Designing a minibinder against a Leeuwenhoekiella response regulator

A phenylalanine stands out from a helix of this target, a two-component response regulator from Leeuwenhoekiella (possibly just one of its domains). Around it lie a methionine and other hydrophobic side chains, bordered by lysines. The binder is a 64-residue protein that lays two helices across this surface.

Target sequence: MNLKPIKVMLVDDQKMANFITRKLIEVTGFSTEVVDYTVPQEALLDLSNTNPDLIFLDLNMPEVNGWQFLEVLTEKQNQTQVVIVTSSTSIHDKEKAQKYAQVIDFLEKPLTKNTILSLKSKLDLAG

Starting binder: MNKKKSEEEEIKEDILDAFYQAAYRIYQSGHELAKKNKGGKEEVDILFEILKKQIKDLEEELFN

Predicted starting complex, target first:
Amino acid sequence: MNLKPIKVMLVDDQKMANFITRKLIEVTGFSTEVVDYTVPQEALLDLSNTNPDLIFLDLNMPEVNGWQFLEVLTEKQNQTQVVIVTSSTSIHDKEKAQKYAQVIDFLEKPLTKNTILSLKSKLDLAG
Amino acid sequence: MNKKKSEEEEIKEDILDAFYQAAYRIYQSGHELAKKNKGGKEEVDILFEILKKQIKDLEEELFN
Repeated sequence: MNLKPIKVMLVDDQKMANFITRKLIEVTGFSTEVVDYTVPQEALLDLSNTNPDLIFLDLNMPEVNGWQFLEVLTEKQNQTQVVIVTSSTSIHDKEKAQKYAQVIDFLEKPLTKNTILSLKSKLDLAG
Repeated sequence: MNKKKSEEEEIKEDILDAFYQAAYRIYQSGHELAKKNKGGKEEVDILFEILKKQIKDLEEELFN
């Protein structure tokens, strides 16, 4: 019997990244409720309405990057768990991500089926 | 319940996954070219729609 469904928010300025992540979430059974945004400011404005359980957050976005997004979450006292998803990995970014308690994982794009399955297992999600 | 997905289903999912990765790389190339040249957003949107359709068509062929 399924528990409460997890609502997932995807924030990435590239349409294809959001589309592929959505497809991987479907294929793996990670979640059945997904909303996606290519404009991080819109995602931030919609937080109270969408009330996601988990955010997949890109770092390299114009105007409001992923770090700024995280700072706004903190300012709003929003403790939604975040998975950082980035195309460029650096030791500095990984170490910086570890300083945010709500960041539960740091993943490299493009995401794969196995990446999502590993995350699903780590979160103990019902299948 | 005791067994995981069939090997056939796993292979189909792996083929889809491989296609997703290829589509991402193609899209990224187009997106970077448009960004570098300060134009081509409409063309990248067309590319996105084509890749999206190809993914959906592949899904139908594999799981239909």

All structures and outcomes here come from computational prediction, with nothing measured. Each mutant is made from and compared with the reference, the best design up to that point. Mutations always refer to the binder.

The first mutant, Q21M with Y24W and K52A, is predicted to bind far more weakly. In the reference, Q21 hydrogen-bonds to the backbone of target L111, Y24 lies against target A17, I20, K109 and P110, and K52 rests on target F19. The mutant has no reliable docked model, so the cause cannot be traced.

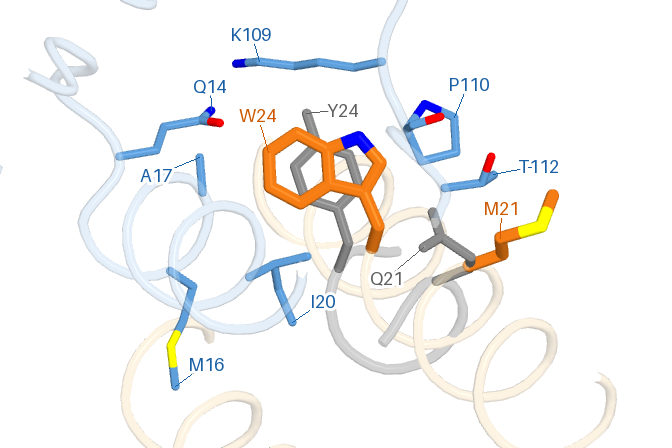
Y24W and Q21M near target I20, K109, P110 and T112, with old side chains in gray, new ones in orange and target residues in blue. Only one of the repeated predictions is pictured each time, with dashes for its possible hydrogen bonds; the text counts only contacts that most of the models share.

Combining D17M, A23S and K52F is predicted to impair binding. Methionine reaches target L24, V27 and T28 but gives up the aspartate's hydrogen bond to the backbone of target K113. The new phenylalanine spreads from target F19 onto M16 and I20, while position 23 stays marginal. The binder shifts, and its Y20 and Y24 lose some packing, so the added hydrophobic contact may come at the expense of the overall fit.

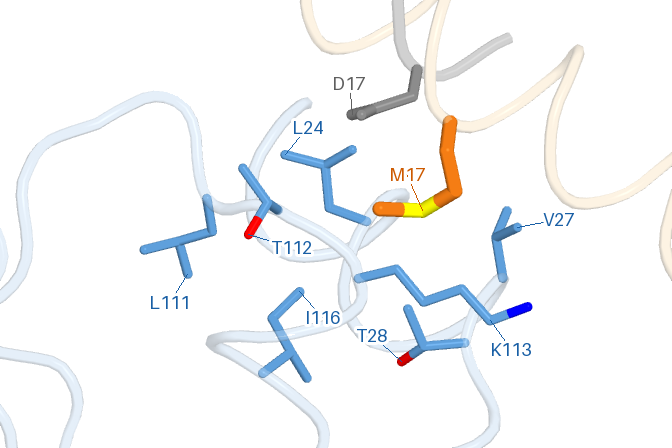
D17M beside target L24, V27, T28 and K113.

With E13W, Y27Q and F48Q, predicted binding is much weaker. These remove a salt bridge to target K113 and two aromatic rings covering target M16. No dependable pose emerges, though glutamines would plausibly make a poor cover for a methionine.

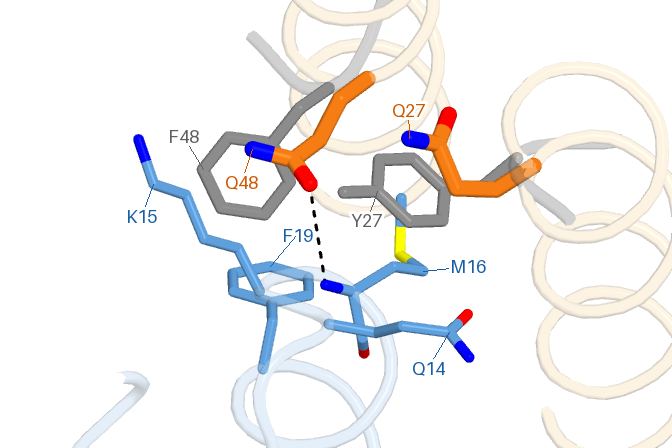
F48Q and Y27Q near target Q14, K15, M16 and F19.

K5I, D17L and Y20W together are predicted to impair binding severely, and the model cannot place the binder. K5 and D17 hydrogen-bond to the target backbone at V27 and K113, which aliphatic side chains cannot do. Tryptophan may also crowd target I20, K23 and L24, where Y20 sits.

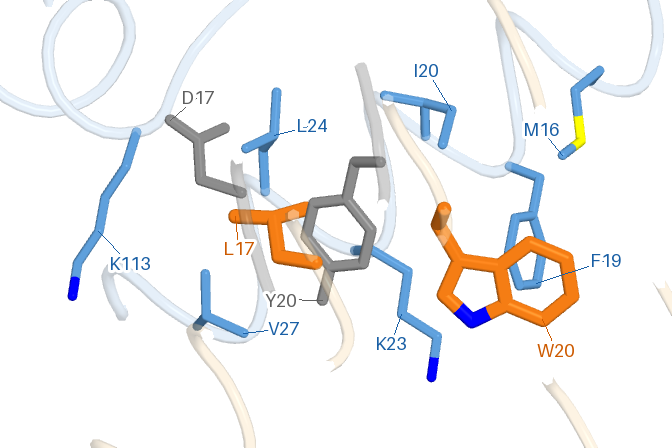
Y20W and D17L near target I20, K23, L24 and K113.

Q21M alone is predicted to weaken binding. Methionine still lies on target P110 and T112, but lacks the amide that bonds to the L111 backbone, and binder E13 and D17 lose packing too. The bond probably helps seat the first helix in this design.

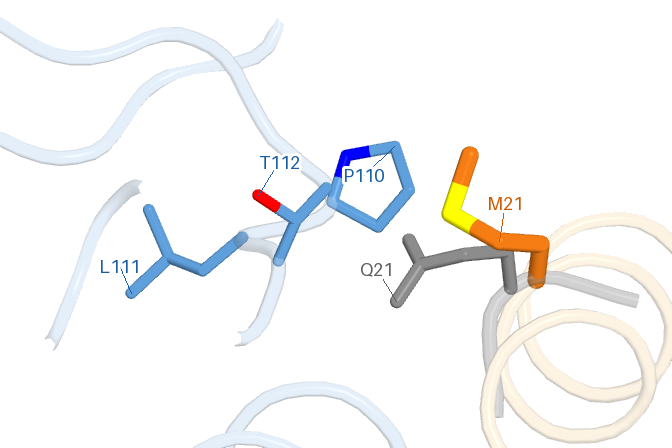
Q21M against target P110, L111 and T112.

The mutant carrying Y24W, K38G and K52A is predicted to bind more tightly, and becomes the reference. Tryptophan keeps the tyrosine's partners and extends to target M16, alanine still touches target F19, and position 38 is in a loop with no steady contact. The larger ring is a plausible source of the gain, though it is not isolated. Y24W and K52A were also in the first mutant, so their company evidently matters.

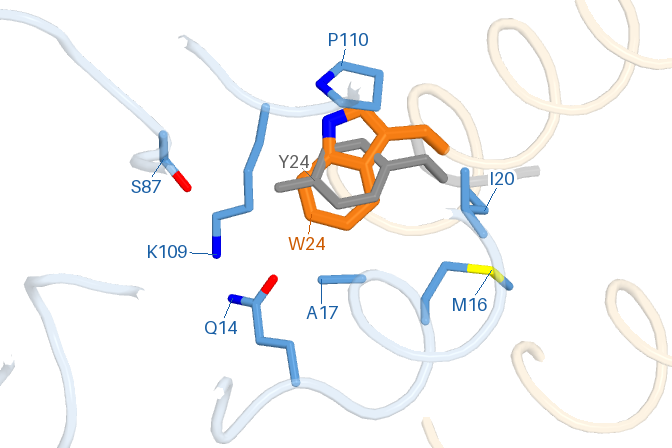
Y24W among target M16, A17, I20, K109 and P110.

For D14K, L16E and Q21M, the prediction is a large loss of binding, with no trustworthy pose. D14K turns a salt bridge with target K113 into a likely repulsion, L16E puts charge near target V27, and Q21M again removes the backbone bond.

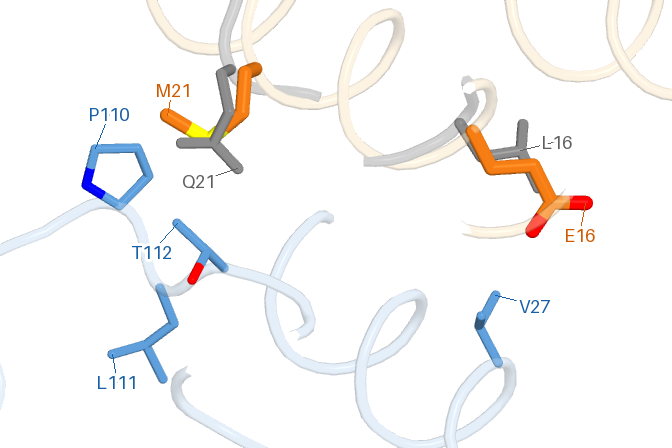
Q21M and L16E overlaid on the reference pose, near target V27, P110, L111 and T112.

E10M leaves predicted binding essentially unchanged, and the reference stands. The glutamate's salt bridge to target K113 gives way to a glancing contact. Binder E13 and D14 also pair with that lysine, which probably makes E10 dispensable.

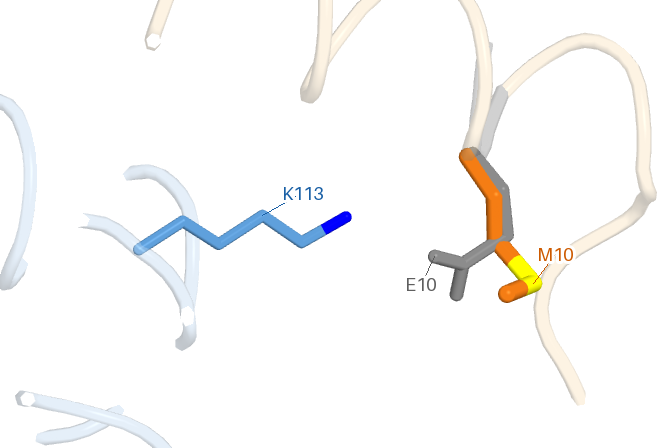
E10M beside target K113.

Q28L is predicted to impair binding greatly. Both side chains only graze target Q14, so the contacts do not explain the drop. This polar edge may simply be a poor home for leucine.

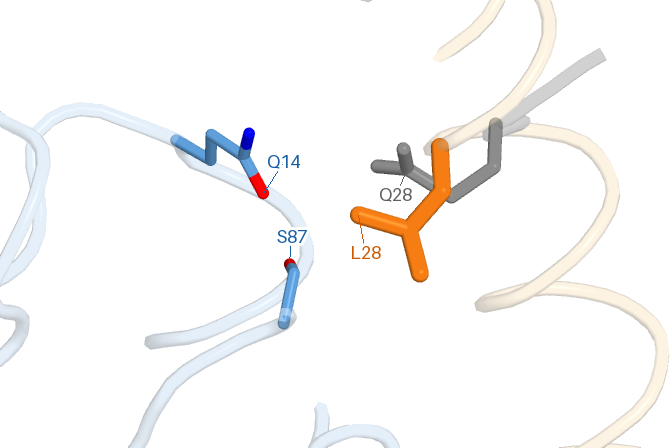
Q28L near target Q14 and S87.

The combination of L16M, F48R and I55A is predicted to bind far more weakly, and yields no convincing complex. Binder L16 only brushes target V27, but F48 covers target K15, M16 and F19, and I55 also leans on F19. Arginine would bring positive charge near K15, while alanine would leave F19 less covered.

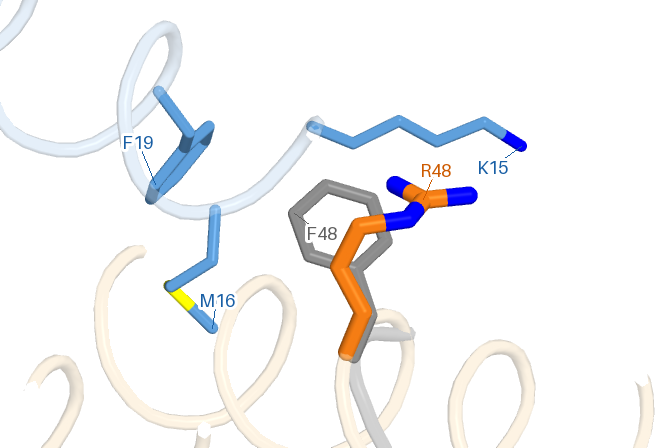
F48R overlaid on the reference pose, with target K15, M16 and F19.

Pairing D17E with K56N is predicted to improve binding, and both are carried forward. Glutamate preserves the packing on target T112 and K113 and the backbone hydrogen bond. Position 56 trades contact with target F19 for a hydrogen bond to K23, shedding a positive charge near that lysine, which may help. Binder E10 loses its salt bridge, consistent with its being dispensable.

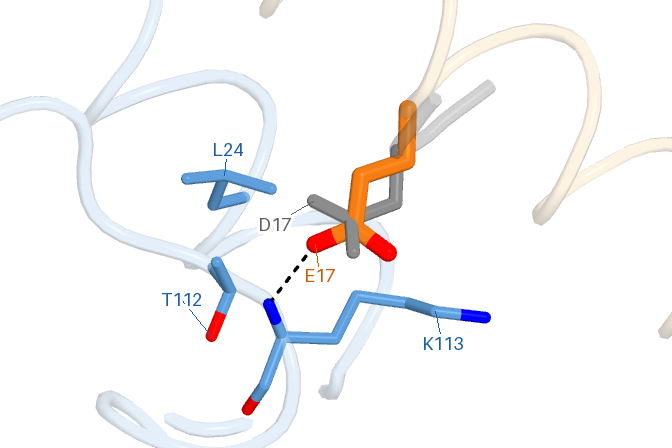
D17E near target L24, T112 and K113.

M1S, H31I and I55V make little difference to predicted binding and are not kept. Position 1 has no steady contact, isoleucine loses the histidine's hydrogen bond to target Q14, and valine still reaches target F19. The smaller branched side chain seems tolerable at 55.

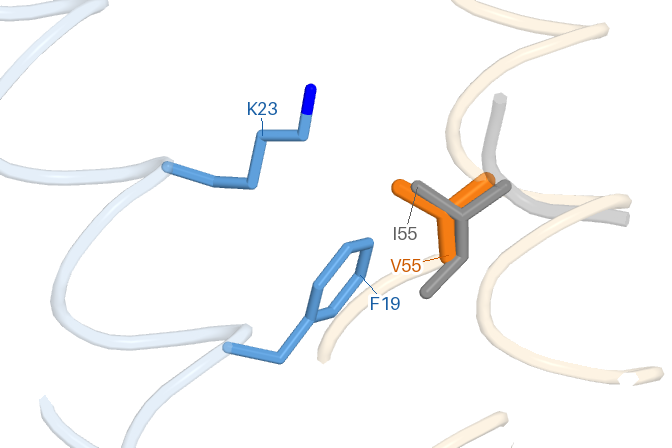
I55V beside target F19 and K23.

A52V with I55F is predicted to impair binding sharply. Both still touch target F19, and the new ring also reaches target K23. However, binder N56 loses its hydrogen bond to K23, and binder E17 its packing on target K113. The extra bulk probably props the helices out of position.

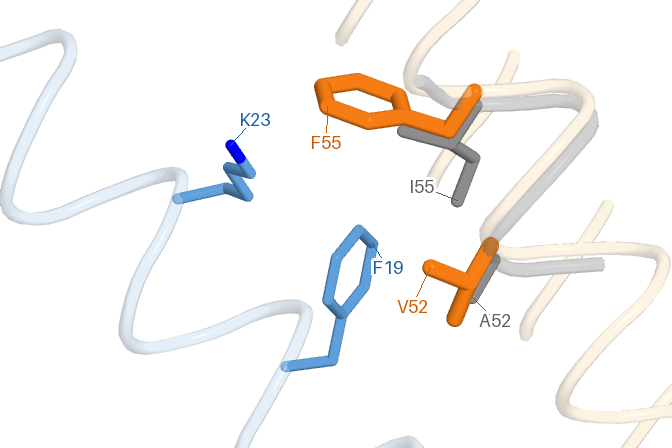
I55F and A52V around target F19 and K23.

The Y27K and A52L mutant is predicted to bind much more weakly, with no reliable pose to inspect. Lysine replaces a ring lying on target Q14 and M16, and leucine enlarges the side chain facing target F19. Either could be responsible.

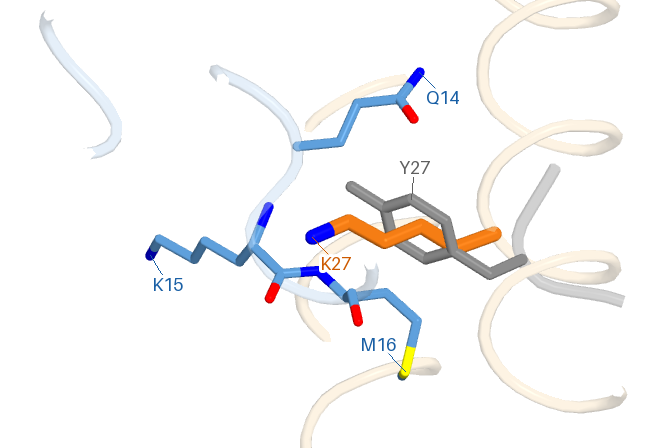
Y27K overlaid on the reference pose, near target Q14, K15 and M16.

Y20L is predicted to improve binding and joins the reference. Leucine meets the same target residues as tyrosine, I20, K23 and L24, and binder E59 now packs against K23, although it also comes near the like-charged target E26. A compact aliphatic side chain seems to fit this patch better, perhaps letting the second helix settle closer.

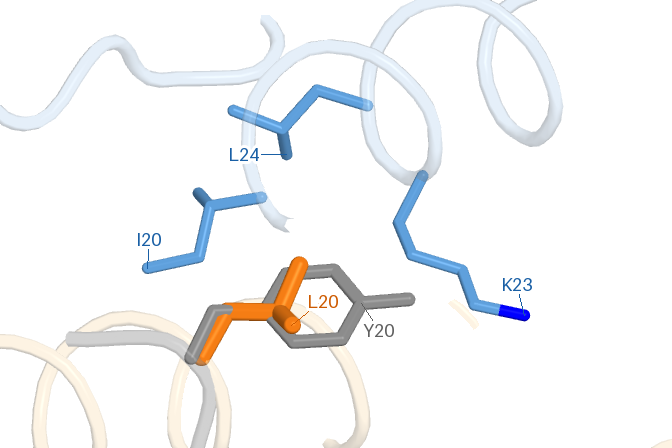
Y20L against target I20, K23 and L24.

K41Q has no appreciable effect on predicted binding and is set aside. Neither side chain makes steady contact with the target.

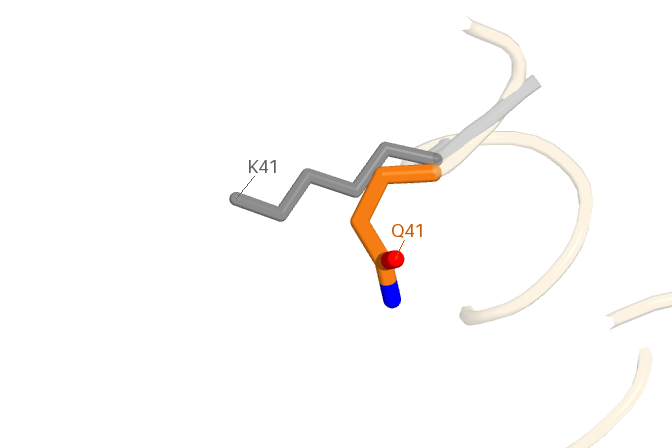
K41Q, with no target residue close enough to be drawn.

With Q21M and E59D, predicted binding stays about level, so the reference is retained. Methionine keeps contact with target P110 but loses the L111 backbone bond. Aspartate keeps the salt bridge to target K23 without the packing. Since Q21M alone was unfavorable earlier, either its cost depends on the surrounding design or E59D offsets it.

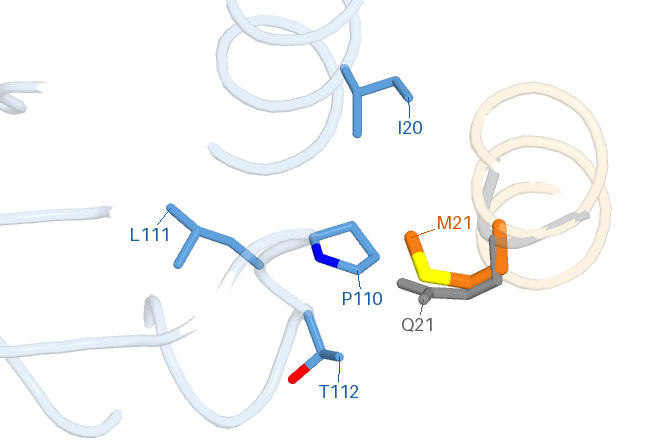
Q21M near target I20, P110, L111 and T112.

F48A, Q54P and I55V together are predicted to weaken binding. Alanine touches only target M16, abandoning K15 and F19. Binder W24 also loses M16, though binder Y27 gains a hydrogen bond to target Q14. Valine keeps the isoleucine's contacts, so the likelier causes are the missing ring and the proline, which makes no steady contact but could distort its helix.

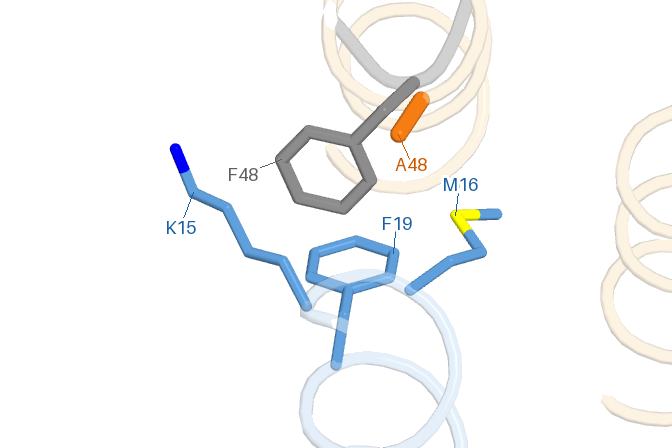
F48A facing target K15, M16 and F19.

The M1S, H31K and E59D mutant is predicted to bind more tightly and becomes the reference. Lysine hydrogen-bonds to target Q14, which the histidine by now only grazes. Binder Q28 also gains a bond to Q14, and binder F63 meets target V27. Serine makes no steady contact, and aspartate still pairs with target K23, close to E26. M1S and E59D each appeared in neutral mutants, which points to H31K without isolating it.

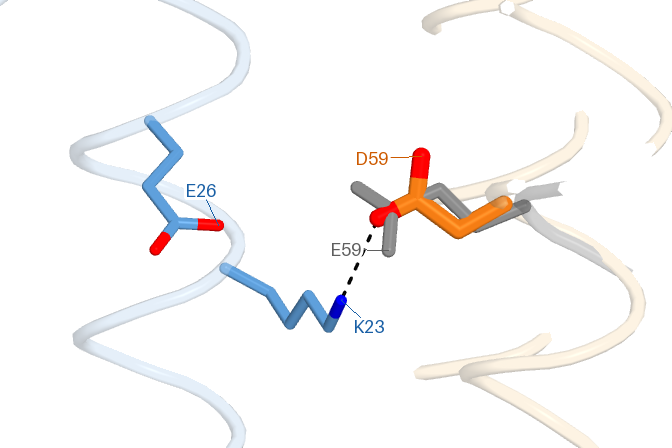
E59D near target K23 and E26.

That design is the best overall, with a confidently modelled interface and much tighter predicted binding than the start. It carries M1S, D17E, Y20L, Y24W, H31K, K38G, K52A, K56N and E59D.

Final binder: SNKKKSEEEEIKEDILEAFLQAAWRIYQSGKELAKKNGGGKEEVDILFEILAKQINDLDEELFN

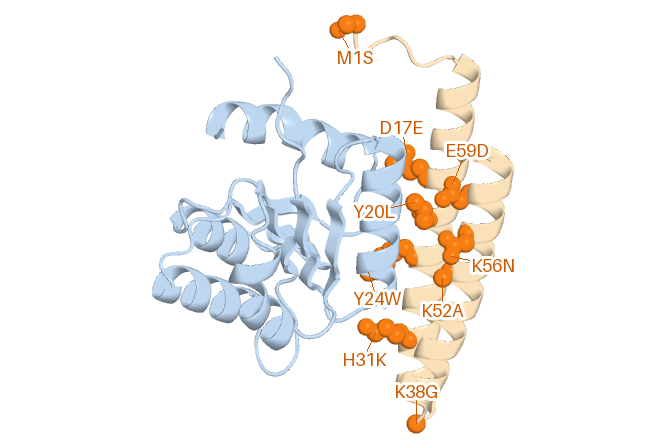
The final complex, with the target in pale blue, the binder in pale orange and side chains that differ from the start as orange spheres.

The predictions favor a hydrophobic center with carefully sized side chains. Binder W24, Y27, F48 and L51 cover target M16, with W24 reaching across to P110. Leucine at binder position 20 suits target I20 and L24. Target F19 is best met by the ring of binder F48, a small residue at 52 and isoleucine, or perhaps valine, at 55. Mutants that replace the rings at 27 or 48 with non-aromatic residues, or put something bulky at 52 or 55, all fare worse, although always in combination with other changes.

Around that center, the predictions favor polar partners: acids at binder positions 13, 14 and 17 for target K113 and its backbone, N56 and an acid at 59 for target K23, and Q28 and K31 for target Q14. Glutamine is the safer choice at binder position 21, where it bonds to the target backbone. The changes to avoid are leucine at 28 and, more tentatively, hydrophobic residues at 17, positive charge facing the target's lysines and proline within the second helix.